# Designing a minibinder against a TlpA family disulfide reductase

The target is a TlpA family protein disulfide reductase from Chitinophaga.

Target sequence: MNAFVMIWSFWMAAAVTRVSPAELESRLNRTDSPVVVNLWATWCAPCVEELPYFEKAAKKYPGVKFIYLSLDLDDAYPHQINAFIQKLGLTGEVWWMEESNANKYASIIDAQWKGSLPATLFIHPGKKYRKFVQGAMDEGAVMREVEWLVKNKSY

Starting minibinder, the first parent sequence: MSLKEELLELLERLIRLMEKSDDEFYRRMFRGMYKTVDENDDVDNWFFYLASAFGNFGEDDGDVFQYYGFDKLDEETREVVKEVVKVLYALKKQ

In silico complex, binder last:
């Protein structure tokens, strides 16, 4: 077996992906699975503290897409964000919002959101289900919201 | 001195106060605040970023200060954060 073949088997779940506001909106509108969008930043201690609860939910509900959307400024992209992905063992998709002016994308998330972190958007596109939760969530709250998201019947 | 210059000076002071701290979250937060204020004159964007860092300024202040460990900062640092909020509010009124 030669060495270049052995190098290749990585499955890197979580190199951070740069997204624009338009890409954020497009990707959320095109998904046909239930989606959890967790808003966080590397400087937000309560955000980082709750992320393991979302990872536990992701493992329990593999039909749900978990997106960890970083609102860090560009000096954290990509290296600091990737360091946190590795430290936390995140397996969901990690996106970085490249637009630093939140006024340009806040309405894609929720029209009443004024920027507080952490916050989480739960959506099921086919059911027109959308729930936005502001503030930190404990493990029980995360599990209940994801279970409700999955259990909502299609129209 | 302009209110923007005053804000940047207060943020520089916060950055210096946190250089001796083991708290990486507050260090990154104050540097991020400085960067966003320094890079533009969009006060509404500054306010949006600071709201994301401190929570909602105009609502139940228990959430802003209890959940982000504000009470664990020393008194000098807390006083400077209060001045930052005061200056930002003055800027938003302009």

Structures and outcomes alike are computed, not measured: each effect on binding is inferred from how a structure prediction model scored the interface.

## Helix 2 and the acidic pair D74/D75

With K35→R and D44→Q, this binder is predicted to grip the target better. K35, in the binder's helix 2, packs on the target's L73 and D75 and forms a salt bridge with D74. R35 keeps the L73 contact and forms salt bridges with both D74 and D75. At the start of helix 3, D44 makes only slight contact with the target's N103, while Q44 packs against it. Arginine's broad, positively charged end probably suits two neighboring acids, though the two swaps are not separated. Both carry forward.

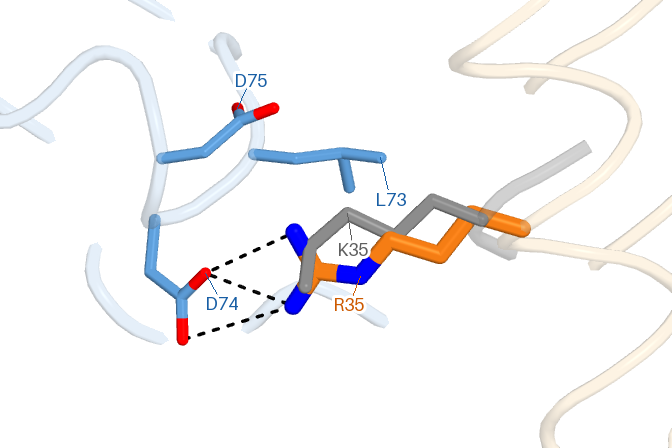
Close-up of K35→R, with the old side chain in gray, the new one in orange and the target's L73, D74 and D75 in blue. Throughout, dashed lines are the polar contacts of just the one model drawn; the discussion ignores those that don't recur across predictions.

## Helix 3 against the K114–L117 loop

The binder with F48→L and S52→A is predicted to underperform the parent sequence. Both positions are in the binder's helix 3. F48 packs on the target's A102, N103, A106, W113, K114 and G115; L48 keeps only A102, K114 and G115. S52 packs on L117 and shares a backbone-to-backbone H-bond with G115. A52 loses that bond but packs on W43, S116 and L117. The smaller leucine probably fills the space less well, but the pair is untested apart. The parent stays.

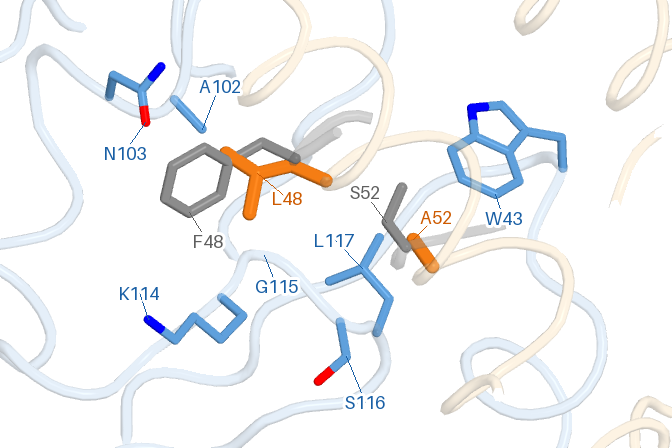
Close-up of F48→L and S52→A beside the target's W43, A102, N103, K114, G115, S116 and L117.

Taken together, F25→I, M29→L, S52→N and E59→Y appear, in the model, to disfavor binding strongly. In helix 2, F25 packs on the target's T42, W43, C44, A45 and V48, whereas I25 reaches only W43 and F84. L29 still packs on W43, as M29 does. In helix 3, N52 gains side-chain H-bonds to the backbone of G115 and L117. Loop residue 59 has no steady contact either way. The whole pose shifts, and the binder's R28 and R35 lose contacts. Losing the broad aromatic ring at 25 may contribute, but four swaps arrive at once. None is kept.

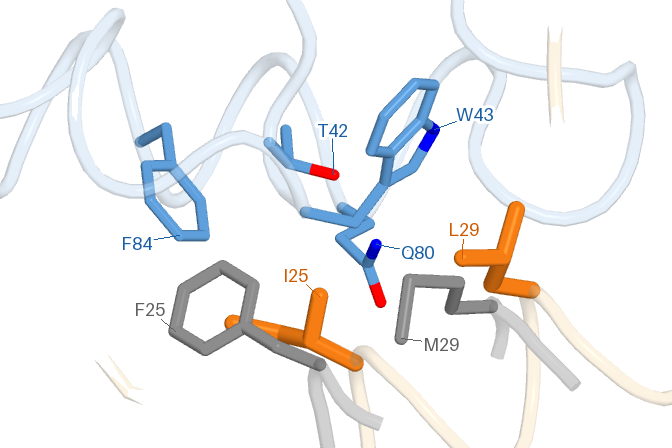
Close-up of F25→I and M29→L, with the old binder laid onto the new pose and the target's T42, W43, Q80 and F84 shown.

Against the target, the mutant with A51→N, S52→A, G62→I and D71→G is predicted to perform better than the parent sequence. A51, in helix 3, only grazes the K114–S116 stretch; the side chain of N51 forms an H-bond to the backbone of K114 and packs on G115. Next to it, A52 keeps S52's backbone H-bond with G115 and its packing on L117, and adds W43. The loop swaps at 62 and 71 touch nothing steadily. A polar side chain at 51 plausibly suits the exposed backbone of the target's loop. All four become part of the parent.

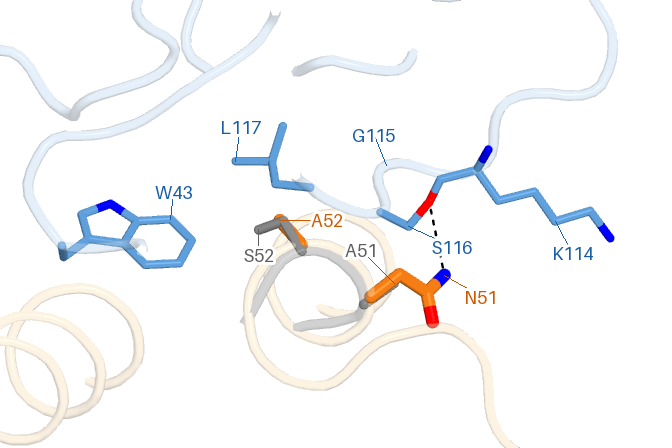
Close-up of A51→N and S52→A beside the target's W43, K114, G115, S116 and L117.

## Helix 2 around W43

The binder is changed by F25→L, R28→Q and Y49→W. What follows for binding is, by prediction, severe impairment. L25 keeps the target's W43 and A45 but loses T42, C44 and V48. R28, also in helix 2, packs on W43 and has a side-chain H-bond to the backbone of T42; Q28 has an H-bond to Q80 instead. In helix 3, W49 still packs on W43 and L73 but lacks Y49's H-bond to W43. Less bulk at 25 and lost charge at 28 are both plausible causes, and the contacts cannot rank them. The parent is unchanged.

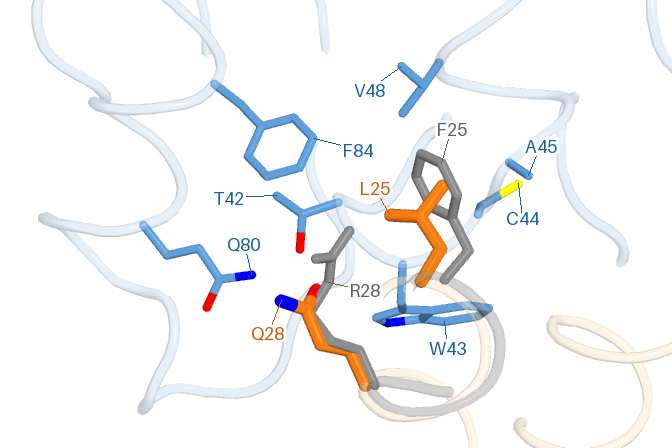
Close-up of F25→L and R28→Q beside the target's T42, W43, C44, A45, V48, Q80 and F84.

With R27→K, G32→F and N56→L, this binder is expected to grip the target better. G32, in helix 2, hardly meets the target's L73; F32 packs on both L73 and W43. K27, also in helix 2, has no steady contact, just like R27, and L56 gives up only the faint loop contacts of N56. Elsewhere, the binder's Y49 exchanges its H-bond to W43 for one to the backbone of S100, and D42 loses its H-bond to N101. The new aromatic surface at 32 is the likeliest contributor, though not an isolated one. The three swaps are carried forward.

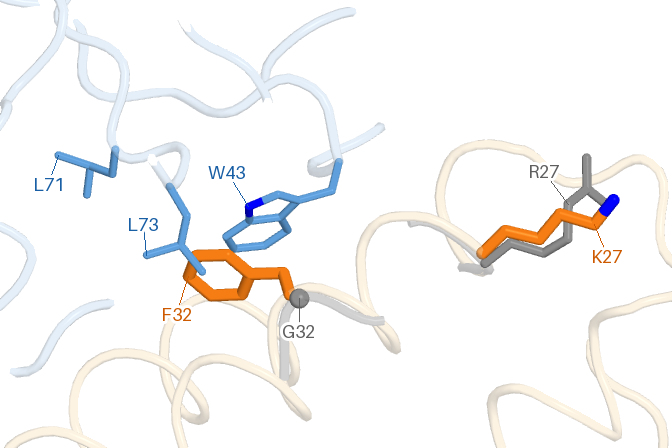
Close-up of G32→F and R27→K beside the target's W43, L71 and L73.

The binder with R28→K, D42→F, N51→H and A52→S is predicted to fall far short of the parent sequence. R28 packs on the target's W43 and F84, while K28 turns to a salt bridge with D75. The loop residue D42 has an H-bond to N103; F42 has no steady contact. H51 packs on K114 and G115 without N51's H-bond, and S52 still packs on L117. The pose shifts, and F25 loses T42, C44 and A45. A positive charge at 28 is evidently not enough to rescue this combination. It is set aside.

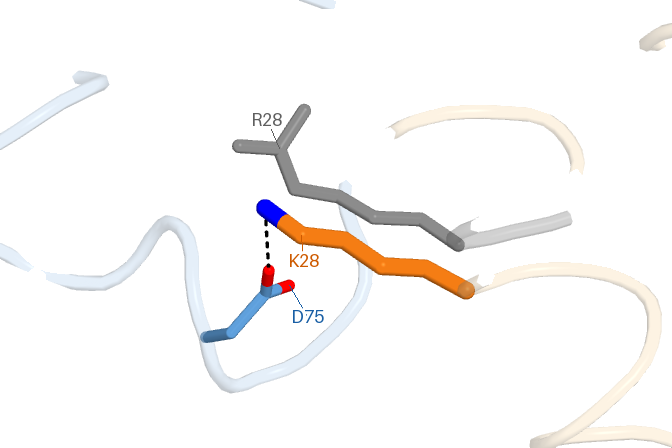
Close-up of R28→K, with the old binder laid onto the new pose and the target's D75 shown.

Taken together, M29→K, M33→L, F47→I and V81→I appear, in the model, to favor binding. K29, in helix 2, packs on the target's W43 just as M29 does. L33 in helix 2 and I81 in helix 5 have no steady contact, and I47 in helix 3 loses only a faint touch on K114. Elsewhere, F32 now also packs on D72, and D42 regains its H-bond to N101. Lysine's long carbon chain can plausibly cover the tryptophan, but the direct contacts barely explain the gain. All four swaps join the parent.

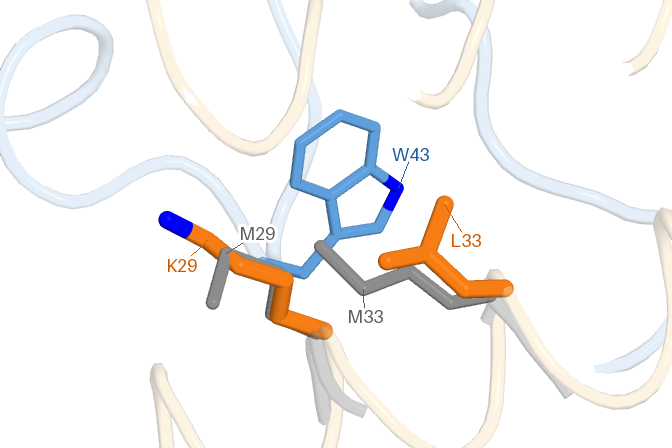
Close-up of M29→K and M33→L beside the target's W43.

## Where helices 2 and 3 pass W43 and L73

Against the target, the mutant with R35→Y, N51→K and A53→W is predicted to perform far worse than the parent sequence. In the parent, R35 holds salt bridges with the target's D74 and D75, N51 has its H-bond to the backbone of K114, and A53, in helix 3, lightly touches W43. The model places the mutant too uncertainly for new contacts to be read. Tyrosine cannot replace arginine's charge, and tryptophan is far bulkier than alanine; either could matter. The parent stands.

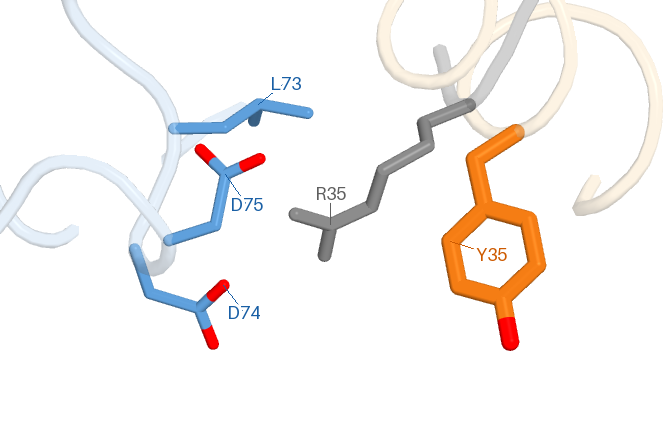
Close-up of R35→Y beside the target's L73, D74 and D75.

The binder is changed by K29→V, T36→Y and A53→Y. What follows for binding is, by prediction, another severe impairment. The parent's K29 packs on the target's W43, T36 in helix 2 brushes L73, and A53 brushes W43. Again, no trustworthy placement emerges. Crowding from the large rings at 36 and 53 is a reasonable suspicion, not a demonstrated cause. These swaps are dropped.

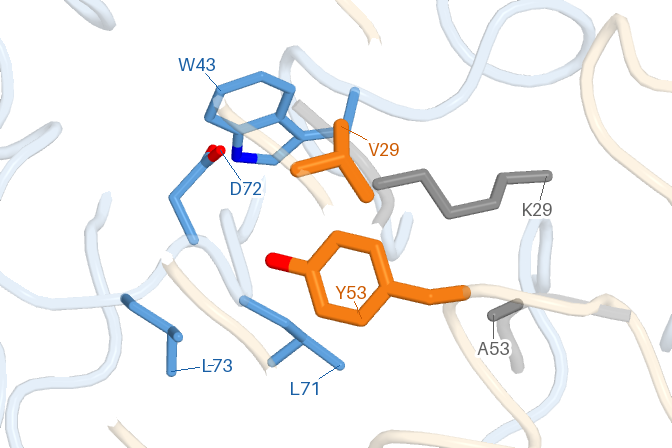
Close-up of A53→Y and K29→V beside the target's W43, L71, D72 and L73.

## The F25 site and the binder's F57 loop

With F25→S, F32→M, F57→Y and Y68→R, this binder is predicted to grip the target about the same. S25 gives up F25's packing on five target residues for a side-chain H-bond to the backbone of W43. M32 keeps W43 and L73 but loses D72. In the loop after helix 3, Y57 extends F57's contact with S116 to Q134 and G135. R68, in helix 4, still packs on P46 but loses Y68's H-bond to the backbone of L117. Gains may offset losses, but the contacts do not show which matter. The parent is retained.

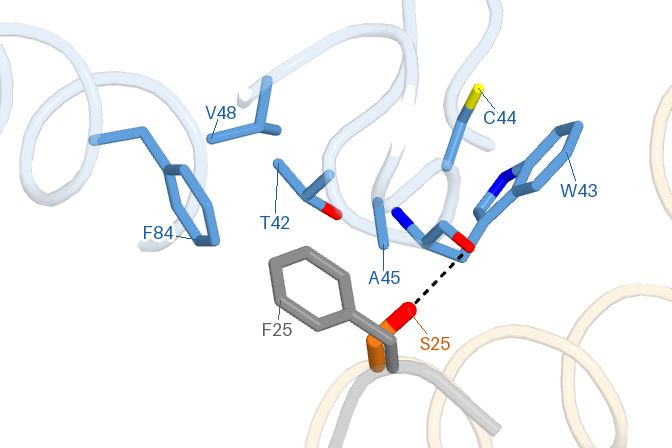
Close-up of F25→S beside the target's T42, W43, C44, A45, V48 and F84.

The binder with F32→W and F57→N is predicted to match the parent sequence. W32 packs on the target's W43 and L73, without D72. N57 exchanges a single packing contact for H-bonds to the backbone of Q112, K114, G115 and S116, plus one to Q134. So many new polar contacts might suggest a gain; the contacts do not explain why none is predicted. The parent stays in place.

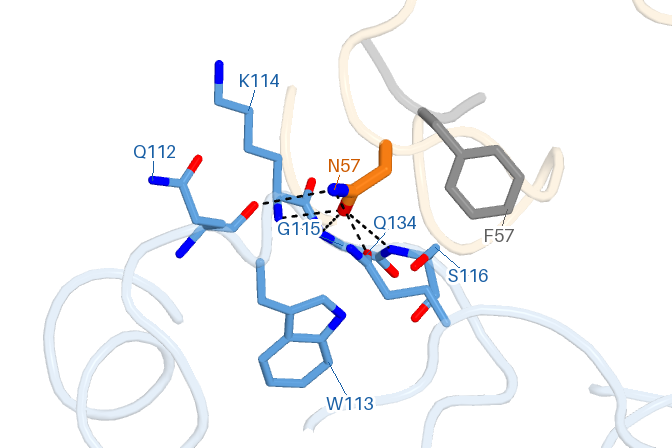
Close-up of F57→N beside the target's Q112, W113, K114, G115, S116 and Q134.

## Both ends of the interface together

Taken together, F25→Y, D42→T, F48→M and A52→S appear, in the model, to disfavor binding strongly. In the parent, F25 packs around the target's W43, D42 has H-bonds to N101 and N103, F48 covers A102, A106, W113, K114 and G115, and A52 packs on G115 and L117. The mutant has no dependable pose, so its contacts cannot be compared. Replacing the flat ring at 48 with a flexible chain may hurt, but the cause is unresolved. Nothing carries forward.

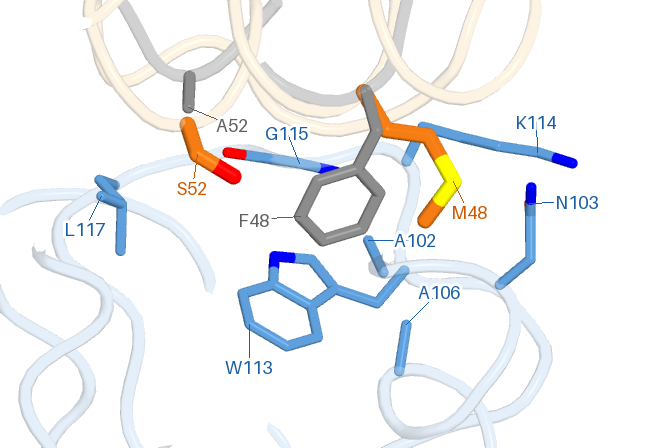
Close-up of F48→M and A52→S, with the variant laid onto the earlier design's pose beside the target's A102, N103, A106, W113, K114, G115 and L117.

Against the target, the mutant with D42→G and A52→L is predicted to perform worse than the parent sequence. G42 loses both H-bonds, to the target's N101 and N103. L52 keeps G115 and L117 and adds W43, L71 and a backbone H-bond with G115. Extra packing at 52 therefore does not bring a predicted gain; the lost polar side chain at 42 may outweigh it. The parent remains.

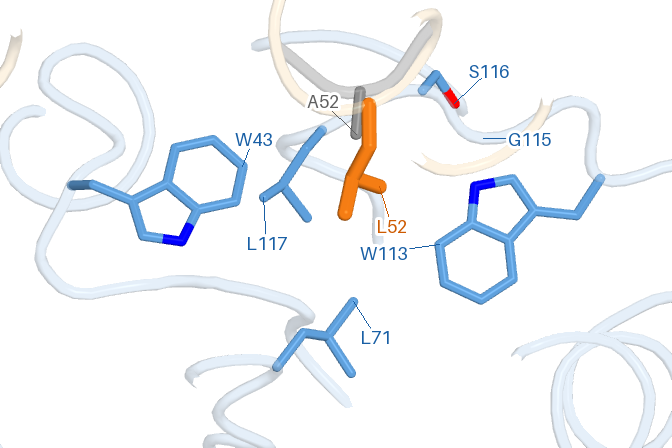
Close-up of A52→L beside the target's W43, L71, W113, G115, S116 and L117.

The binder is changed by F25→A, K29→M, F32→Y and N51→Y. What follows for binding is, by prediction, severe impairment. The parent uses F25, K29 and F32 around the target's W43, and N51 for its H-bond to the backbone of K114. No reliable mutant pose shows what replaces them. Alanine's small size at 25 is one plausible weakness among four changes. The parent is kept.

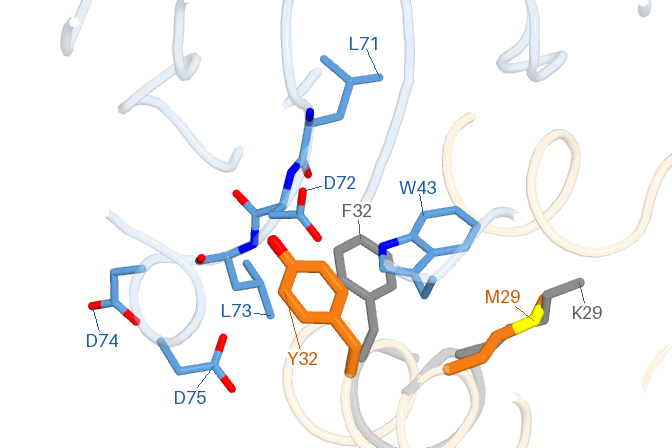
Close-up of F32→Y and K29→M, with the variant laid onto the earlier design's pose beside the target's W43, L71, D72, L73, D74 and D75.

The best design overall is the mutant that introduced K29, L33, I47 and I81, with the earlier accepted swaps beneath them. It is predicted to bind far better than the starting design.

Final sequence: MSLKEELLELLERLIRLMEKSDDEFYKRKFRFLYRTVDENDDVQNWIFYLNAAFGLFGEDDIDVFQYYGFGKLDEETREVIKEVVKVLYALKKQ

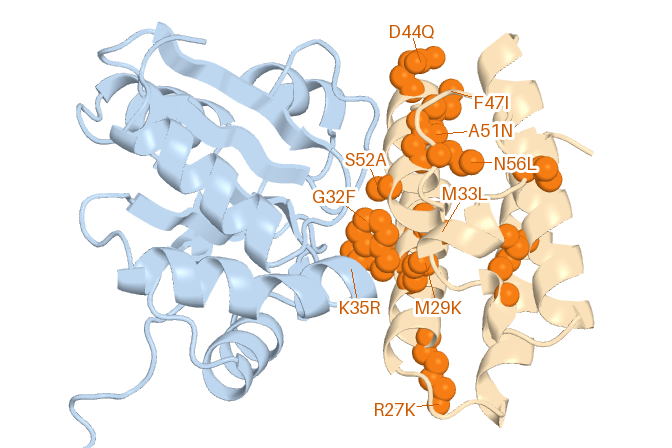
The whole final complex, with the target in pale blue, the binder in pale orange and the side chains that differ from the start as orange spheres.

## What this target wants from a binder

The predictions favor a helix 2 that surrounds the target's W43 with F25, R28, K29 and F32. At 25, I, L, Y and A all appear in much weaker combinations, yet S appears in a neutral one, so phenylalanine is a sound default rather than a proven need. At 28, both Q and K coincide with large losses, which favors keeping arginine. Position 32 seems to want bulk: M and W are tolerated in company, while Y occurs only in a failing group.

Beside D74 and D75, a positive side chain at 35 is favored, with arginine ahead of lysine in the one paired comparison. Along the target's 113–117 loop, the predictions favor F48, N51 and a small residue at 52. L and M at 48, and H, K and Y at 51, occur only in weaker mutants, always with other swaps. Larger side chains at 53 are best avoided, since both W and Y accompany a lost pose. D42 is worth keeping for N101 and N103, though its contacts vary even among good designs. Position 57 looks more permissive, accepting Y or N without a predicted gain.